Target, coenzyme PQQ synthesis protein D (PqqD) from Desulfofustis: MKNTAVPVVNPDYLVEQFDNEVVLFSLNGAEVVALNQTAHLVWRLCHEDLTVQEMIDLLSDTYPGQAEEIRADVLAALEKMAEHGIIELSDGS

Starting antibody Fv: VH: EVKLVESGGDLVKPGGSLKLSCAASGFNIGTHRISWVRQTPDKRLEWVATILRRSNRTYYPDSVKGRFTISRDNAKNTLYLQIDSLKSEDTAIYFCARTDKLTMDVYWGQGTSVTVSS VL: DIVMTQSPATLSVTPGDRVSLSCRASQTVVNELHWYQQKSHESPRLLIKFASTLASGIPSRFSGSGSGSDFTLSINSVEPEDVGVYYCQNDLGRIYTFGGGTKLEIK

The predicted pose of the binder on its target:
Amino acid sequence: MKNTAVPVVNPDYLVEQFDNEVVLFSLNGAEVVALNQTAHLVWRLCHEDLTVQEMIDLLSDTYPGQAEEIRADVLAALEKMAEHGIIELSDGS
Amino acid sequence: EVKLVESGGDLVKPGGSLKLSCAASGFNIGTHRISWVRQTPDKRLEWVATILRRSNRTYYPDSVKGRFTISRDNAKNTLYLQIDSLKSEDTAIYFCARTDKLTMDVYWGQGTSVTVSS
Amino acid sequence: DIVMTQSPATLSVTPGDRVSLSCRASQTVVNELHWYQQKSHESPRLLIKFASTLASGIPSRFSGSGSGSDFTLSINSVEPEDVGVYYCQNDLGRIYTFGGGTKLEIK
Repeated sequence: MKNTAVPVVNPDYLVEQFDNEVVLFSLNGAEVVALNQTAHLVWRLCHEDLTVQEMIDLLSDTYPGQAEEIRADVLAALEKMAEHGIIELSDGS
Repeated sequence: EVKLVESGGDLVKPGGSLKLSCAASGFNIGTHRISWVRQTPDKRLEWVATILRRSNRTYYPDSVKGRFTISRDNAKNTLYLQIDSLKSEDTAIYFCARTDKLTMDVYWGQGTSVTVSS
Repeated sequence: DIVMTQSPATLSVTPGDRVSLSCRASQTVVNELHWYQQKSHESPRLLIKFASTLASGIPSRFSGSGSGSDFTLSINSVEPEDVGVYYCQNDLGRIYTFGGGTKLEIK
């Protein structure tokens, strides 16, 4: 996953909550994806037109005690969401 | 210190146009999400436009889409709201607000008054 | 759009009272629900972010609770300076909607 890629949220998902998890499901019911707390935060930032690197930098500045874990957690969340069609990655320009 | 100052509010007739300004200081408006929010005479708050920090991508509610255009001039550090085809329901105090979806650091201007009256 | 419904519309209280303001969303907003205070002739001021986190500089007598679609703003002991209108606001996704507000008055 390139650091210059820009995640863009697919608007066809509905957001629900189950216990402490955010659940996204397609309007036609074909995909159901649970997001843990970190993945939910990453999904929230995908509405900001940030590059992957900008997102990591912003989170690292905001949560400096977790900076070493943030890159891996962001990449894992983005890969999961992209795999399930929740986001699409576009080239930054 | 972060400051936002709106201007350009006026008394206008239905069908007219108006351009509001929001002068920013203490930060670069090109690096932040900025929105316009209006408050109608009944004290309801309504979001009416957003411009994103990096891409200049813009978003509007359906109620104003096609009539409202948010823009910014980074060299002047100024945000704009162009309002076309003015309606009586556009009568409101218009605020610009810097928001941040991660931290929820929020800064509001003092607002500028728009009155649409025959 | 997500509709935010606040109740009561007006709340008249005596200083020292404990009060609770209700906000309901027409569908889940998870914890992406924020509370603002607006005093007369002022811009809105953020009180509570993410349902329950106190904003910087806000007195500890303010608190927020709830998640999903039902939220509460509480004021432990109302002070005369708390007079104003209180709004809940969601920012789930790209659409922002505000509740209609609760006006807090001193008797």

The site includes helical residues H40, W43, R44, L45 and H47, an acidic loop with E48 and D49, and a largely hydrophobic stretch with L50, L58, L59, T62 and Y63 beside acidic E54. Strand residues V15, E16, Q17 and V22 also take part.

Binder residues carry H: for the heavy chain or L: for the light chain, and target residues have no prefix. Numbering is sequential along each chain. All structures and binding outcomes here are computed, not measured, and may be mistaken.

## Round 1

Is H:L52->P + H:S55->V + H:Y59->L + L:L92->S affinity-enhancing, affinity-reducing or neutral?

Result: Strongly affinity-reducing, by prediction. The starting design remains the running best.

Before the swaps, H:L52 in CDR-H2 rests against E48 and D49, H:S55 and H:Y59 graze D49, and L:L92 in CDR-L3 lies against W43. The variant cannot be placed reliably on the target, so its contacts are unknown. Proline may distort CDR-H2, but no single swap can be blamed.

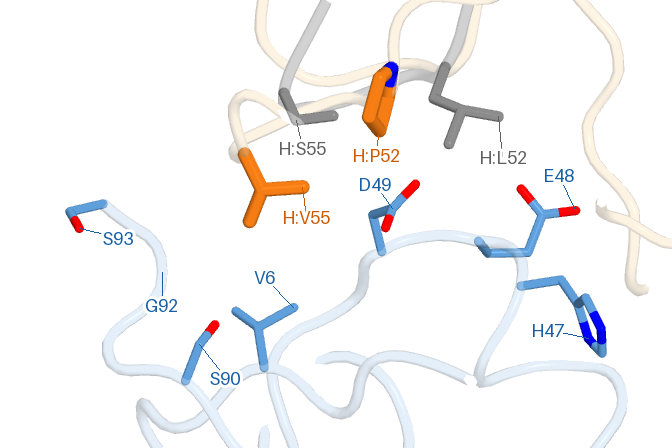
H:L52->P and H:S55->V near target H47, E48 and D49, with old side chains gray, new ones orange and target residues blue. Only one of the repeated predictions is pictured each time, with dashes for its possible hydrogen bonds; the discussion ignores those that don't recur across predictions.

## Round 2

Can H:L102->I + L:D91->W be regarded as beneficial for engaging the target?

Result: No, it is predicted to be detrimental and is dropped.

In CDR-H3, H:L102 touches L58, L59 and T62, whereas isoleucine meets L45 and L58. In CDR-L3, L:D91 gives up its salt bridge to R44, and the tryptophan finds no lasting partner. L:T28 also leaves E16. Removing a countercharge to R44 is a plausible cost, though the isoleucine may contribute.

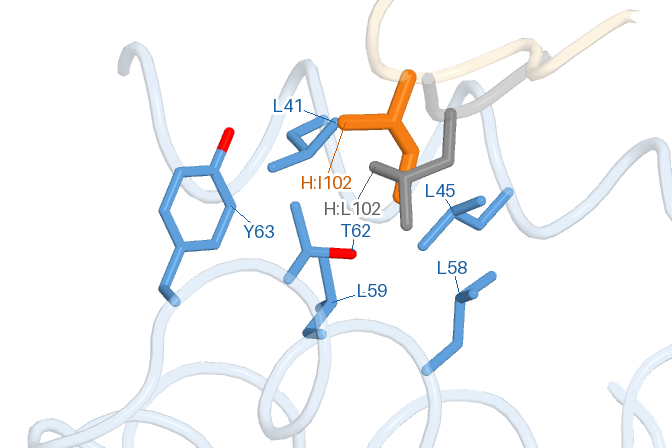
H:L102->I among target L45, L58, L59 and T62.

## Round 3

Can I order H:S55->H + H:Y59->F + H:L102->I + L:E32->M without worrying about losing binding?

Result: No, binding is expected to drop. The starting design stays.

In CDR-L1, L:E32 hydrogen-bonds to H40 and forms a salt bridge with R44. Methionine touches both but makes neither bond, which may explain the decline. H:H55 drifts from D49, H:F59 still grazes it, and H:I102 meets L45, L58, L59 and Y63. Elsewhere, H:R53 gains L58 and L:T28 gains V15, while L:R94 loses H47.

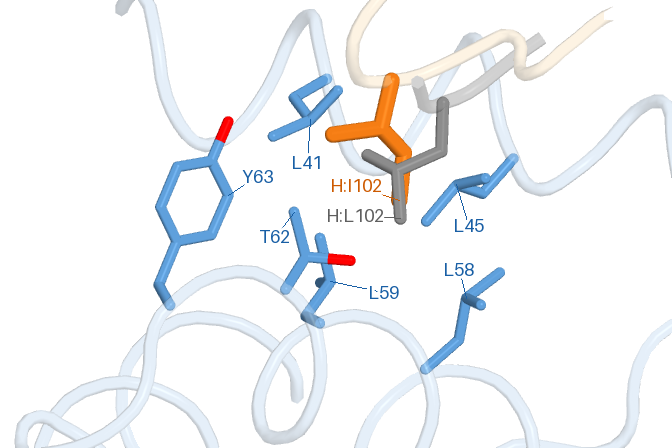
H:L102->I with target L45, L58, L59 and Y63.

## Round 4

Would replacing the running best with the H:L52->N + L:V30->S variant improve our hit?

Result: No, it is a lateral change in predicted binding and is not kept.

H:N52 trades nonpolar contact with E48 and D49 for a hydrogen bond to D49. In CDR-L1, L:S30 lies against V15 and E16, where valine meets Q17 and V22. H:R57 loses its salt bridge to D49, but H:R53 reaches L58, H:L102 reaches Y63, and L:T28 bonds to the V15 backbone. The gains and losses seem to cancel.

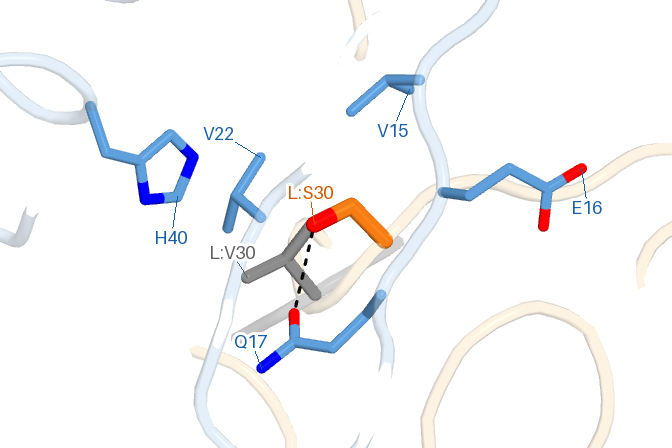
L:V30->S beside target V15, E16, Q17 and V22.

## Round 5

Does L:T28->N + L:V30->L + L:L92->M + L:G93->S enhance affinity, reduce it or leave it unchanged?

Result: It reduces predicted affinity and is set aside.

In CDR-L1, L:N28 turns a simple contact with E16 into a hydrogen bond, and L:L30 keeps V22 while trading Q17 for V15. In CDR-L3, L:M92 only brushes W43 and H47, where leucine sits against W43, and L:S93 stays as marginal to H47 as glycine. H:K101 also stops leaning on R44. Looser packing around W43 and R44 may outweigh the new bond.

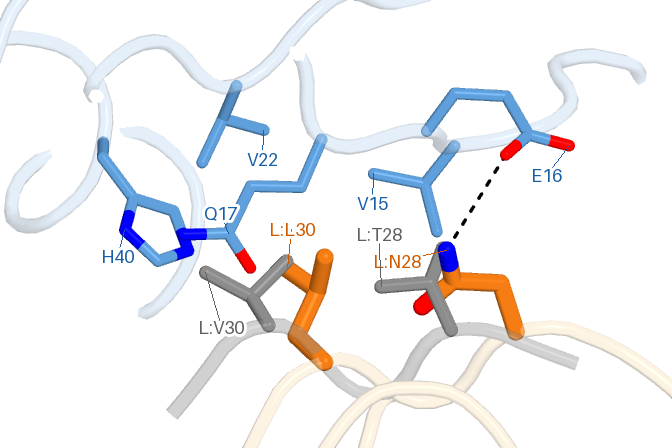
L:V30->L and L:T28->N facing target V15, E16, Q17 and V22.

## Round 6

Is H:R54->F + H:N56->G beneficial for engagement of the target?

Result: Yes, it is predicted to be beneficial and becomes the running best.

In CDR-H2, H:R54 bonds to the D49 backbone and pairs with E54. Phenylalanine instead lies against L50 and E54. Neither residue at H:56 holds a target contact. H:R53 gains L58, and L:N31 gains hydrogen bonds to Q17 and R44, while H:L52 leaves D49 and H:K101 loses its backbone bond to R44.

Covering L50 with a ring may be worth more than polar bonds that compete with water. Glycine could also help the loop settle, so the credit belongs to the pair.

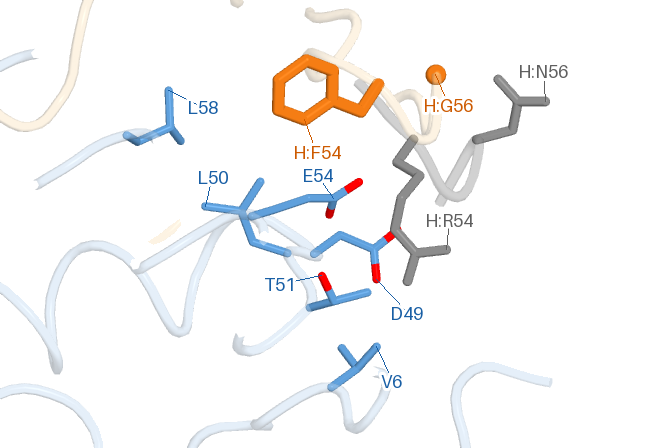
H:R54->F and H:N56->G near target D49, L50, E54 and L58.

## Round 7

Can I order H:S55->R without risking binding?

Result: Yes, predicted binding improves, and the swap is carried forward.

In the running best, H:S55 hydrogen-bonds to D49. Arginine bonds to the D49 backbone and forms salt bridges with D49 and E54, although L:N31 loses its bond to R44. This swap stands alone, so the gain is its own. A long, positive side chain appears well matched to these neighboring acids.

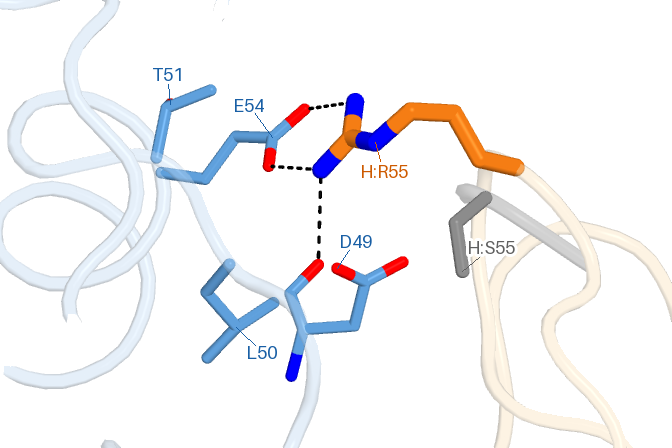
H:S55->R beside target D49, L50, T51 and E54.

## Round 8

Would adding H:F54->E to the running best improve our hit?

Result: No, it is a predicted setback. Phenylalanine stays.

The ring covers L50 and E54, whereas glutamate loses L50 and hardly reaches E54. The likely costs are lost hydrophobic contact and a negative charge brought toward an already acidic surface.

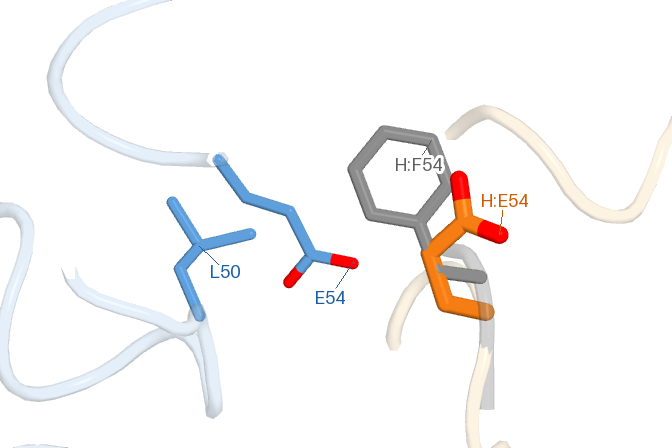
H:F54->E next to target L50 and E54.

## Round 9

How should H:R53->Q + H:K101->V + H:L102->V + L:G93->A be classified: affinity-enhancing, affinity-reducing or neutral?

Result: Affinity-enhancing, as computed. The variant becomes the running best.

H:Q53 keeps L50, releases L58 and bonds to the E48 backbone, while H:F54 picks up L58. In CDR-H3, H:V101 keeps E48 and adds L45. H:V102 retains L59 and T62, exchanging L41 for L58 and Y63. Both valines hydrogen-bond to R44 through their backbones. L:A93, like glycine, only skims H47.

Compact hydrophobic residues may seat the loop better, and removing lysine may ease repulsion from R44. None of these swaps is tested alone.

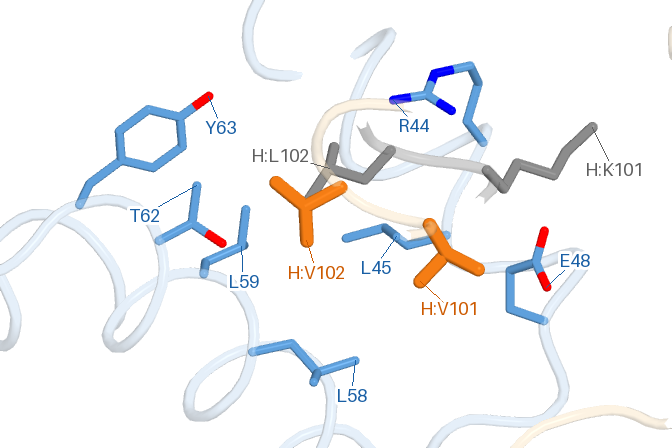
H:L102->V and H:K101->V among target R44, L45, E48, L58, L59, T62 and Y63.

## Round 10

Can H:F54->L + L:V30->Q + L:N31->R + L:F50->Q be considered beneficial for binding?

Result: No, the modelled effect is detrimental. The running best is unchanged.

H:L54 keeps E54 but loses L50 and L58. L:Q30 keeps V15 and trades E16 and Q17 for W43. L:R31 touches Q17 without the former backbone bond, and in CDR-L2, L:Q50 scarcely reaches R44, which phenylalanine lies against. L:R94 also loses its bond to the H47 backbone. Removing the aromatic rings plausibly hurts, but the causes cannot be separated.

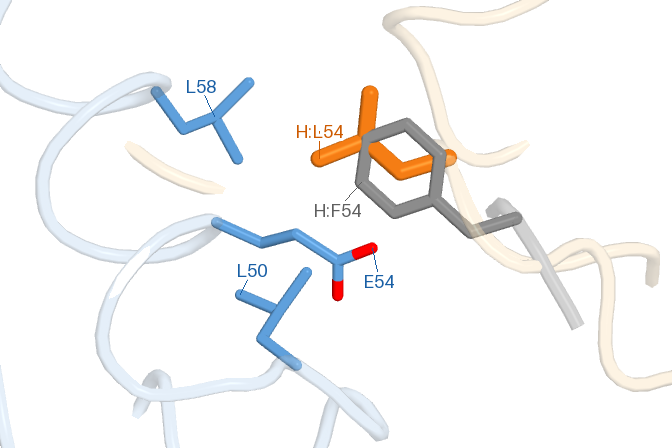
H:F54->L with target L50, E54 and L58.

## Round 11

Is L:L92->H safe to order as far as binding goes?

Result: Yes, binding is expected to hold steady, though the swap is not adopted.

By now L:L92 only grazes W43, and histidine makes no persistent contact. There seems to be little to lose here.

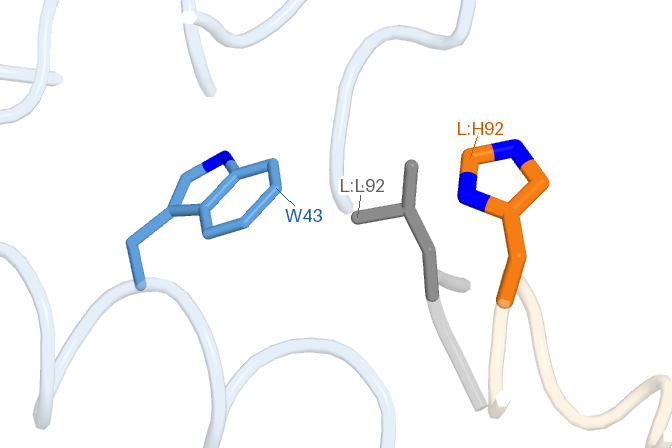
L:L92->H near target W43.

## Round 12

Would switching to the H:L52->S + L:N31->D variant improve our hit?

Result: No, the prediction is a lateral change, so the running best stands.

H:S52 replaces leucine's contact with E48 by a hydrogen bond to D49, much as asparagine does in round 4. L:D31 loses the backbone bond to Q17 and just brushes Q17 and H40. The effects may offset each other, or both may be small.

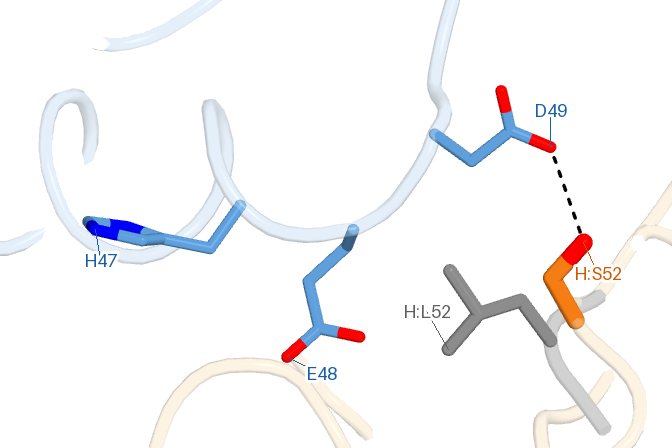
H:L52->S beside target H47, E48 and D49.

## Round 13

Is L:N31->D + L:I95->T affinity-enhancing, affinity-reducing or neutral?

Result: Neutral in the prediction. Neither swap is kept.

Aspartate again exchanges the backbone bond to Q17 for faint contact with Q17 and H40. Position L:95 in CDR-L3 has no stable target contact with either side chain. With no visible compensation, the Q17 bond appears dispensable.

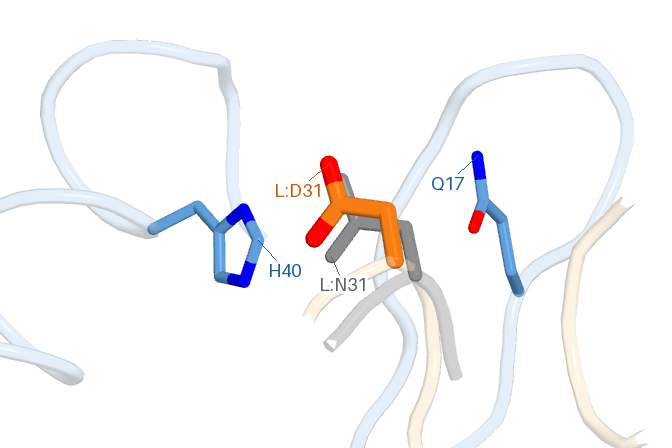
L:N31->D near target Q17 and H40.

## Round 14

Does H:L52->S + L:E32->D benefit engagement of the target?

Result: No, it is predicted to be inconsequential and is left out.

H:S52 again trades contact with E48 for a bond to D49. L:E32 rests against R44, which the shorter aspartate hardly reaches. H:V102 gains L45 and L:L92 gains H47, perhaps making up the difference.

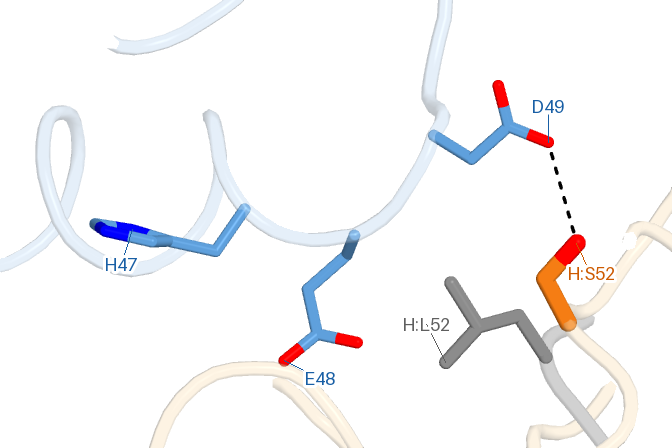
H:L52->S with target H47, E48 and D49.

## Round 15

Can I order L:E32->D alone without fear of losing binding?

Result: Yes, predicted binding holds steady. The running best keeps glutamate.

Here aspartate lies against R44 as glutamate does. L:L92 gains H47, while L:R94 loses its bond to the H47 backbone. Either acid seems acceptable beside this arginine.

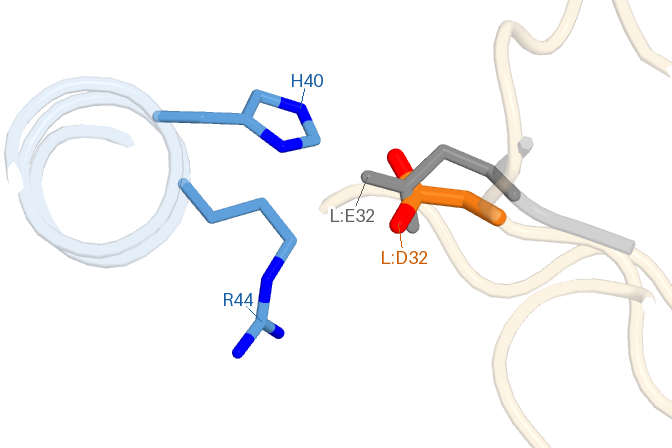
L:E32->D beside target H40 and R44.

## Round 16

Would exchanging the running best for the H:R57->S + L:N31->D variant improve our hit?

Result: No, it is computed to be a lateral move and is not taken up.

In CDR-H2, H:S57 offers D49 a hydrogen bond in place of arginine's packing and salt bridge. L:D31 once more loses the Q17 bond and skims Q17 and H40. Because H:R55 also pairs with D49, the charge at H:57 may be redundant.

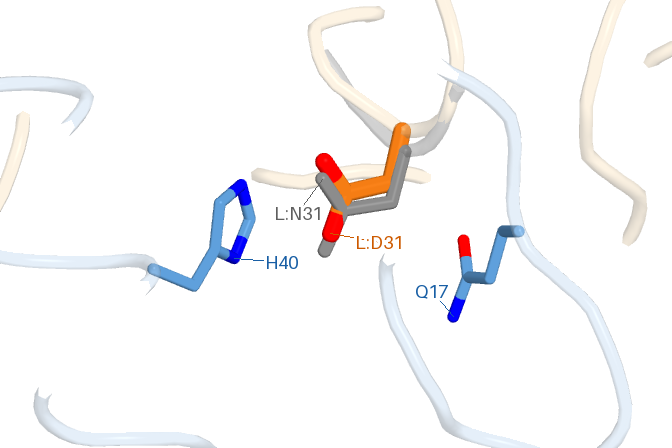
L:N31->D with target Q17 and H40.

## What does this target want from a binder?

The overall best is the round 9 design, predicted to bind far better than the start. It carries H:R53->Q + H:R54->F + H:S55->R + H:N56->G + H:K101->V + H:L102->V + L:G93->A.

Final sequence: VH: EVKLVESGGDLVKPGGSLKLSCAASGFNIGTHRISWVRQTPDKRLEWVATILQFRGRTYYPDSVKGRFTISRDNAKNTLYLQIDSLKSEDTAIYFCARTDVVTMDVYWGQGTSVTVSS VL: DIVMTQSPATLSVTPGDRVSLSCRASQTVVNELHWYQQKSHESPRLLIKFASTLASGIPSRFSGSGSGSDFTLSINSVEPEDVGVYYCQNDLARIYTFGGGTKLEIK

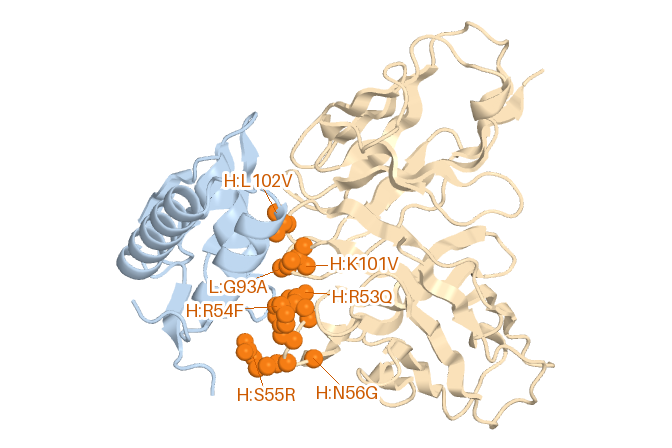
The whole final complex, with the target pale blue, the binder pale orange and side chains that differ from the start as orange spheres.

The predictions favor a CDR-H2 that combines hydrophobic cover with positive charge. Single swaps support phenylalanine at H:54, over L50, E54 and L58, and arginine at H:55, beside D49. Around them, H:R33 pairs with E48, H:Q53 bonds to the E48 backbone, and H:R57 pairs with D49.

In CDR-H3 they favor compact hydrophobic residues at H:101 and H:102, with backbones bonded to R44 and side chains against L45, L58, L59, T62 and Y63, although that evidence comes from combined swaps. The light chain flanks R44 with an acid at L:32 and a ring at L:50, holds H47 through L:R94, and meets V15 to Q17 through CDR-L1.

Small polar residues at H:52 and H:57, aspartate at L:31 and histidine at L:92 appear tolerated without predicted gain. The clearest thing to avoid is an acid at H:54. Combined swaps also suggest caution with proline at H:52, isoleucine at H:102, removing the acids at L:32 or L:91, and losing the rings at H:54 or L:50.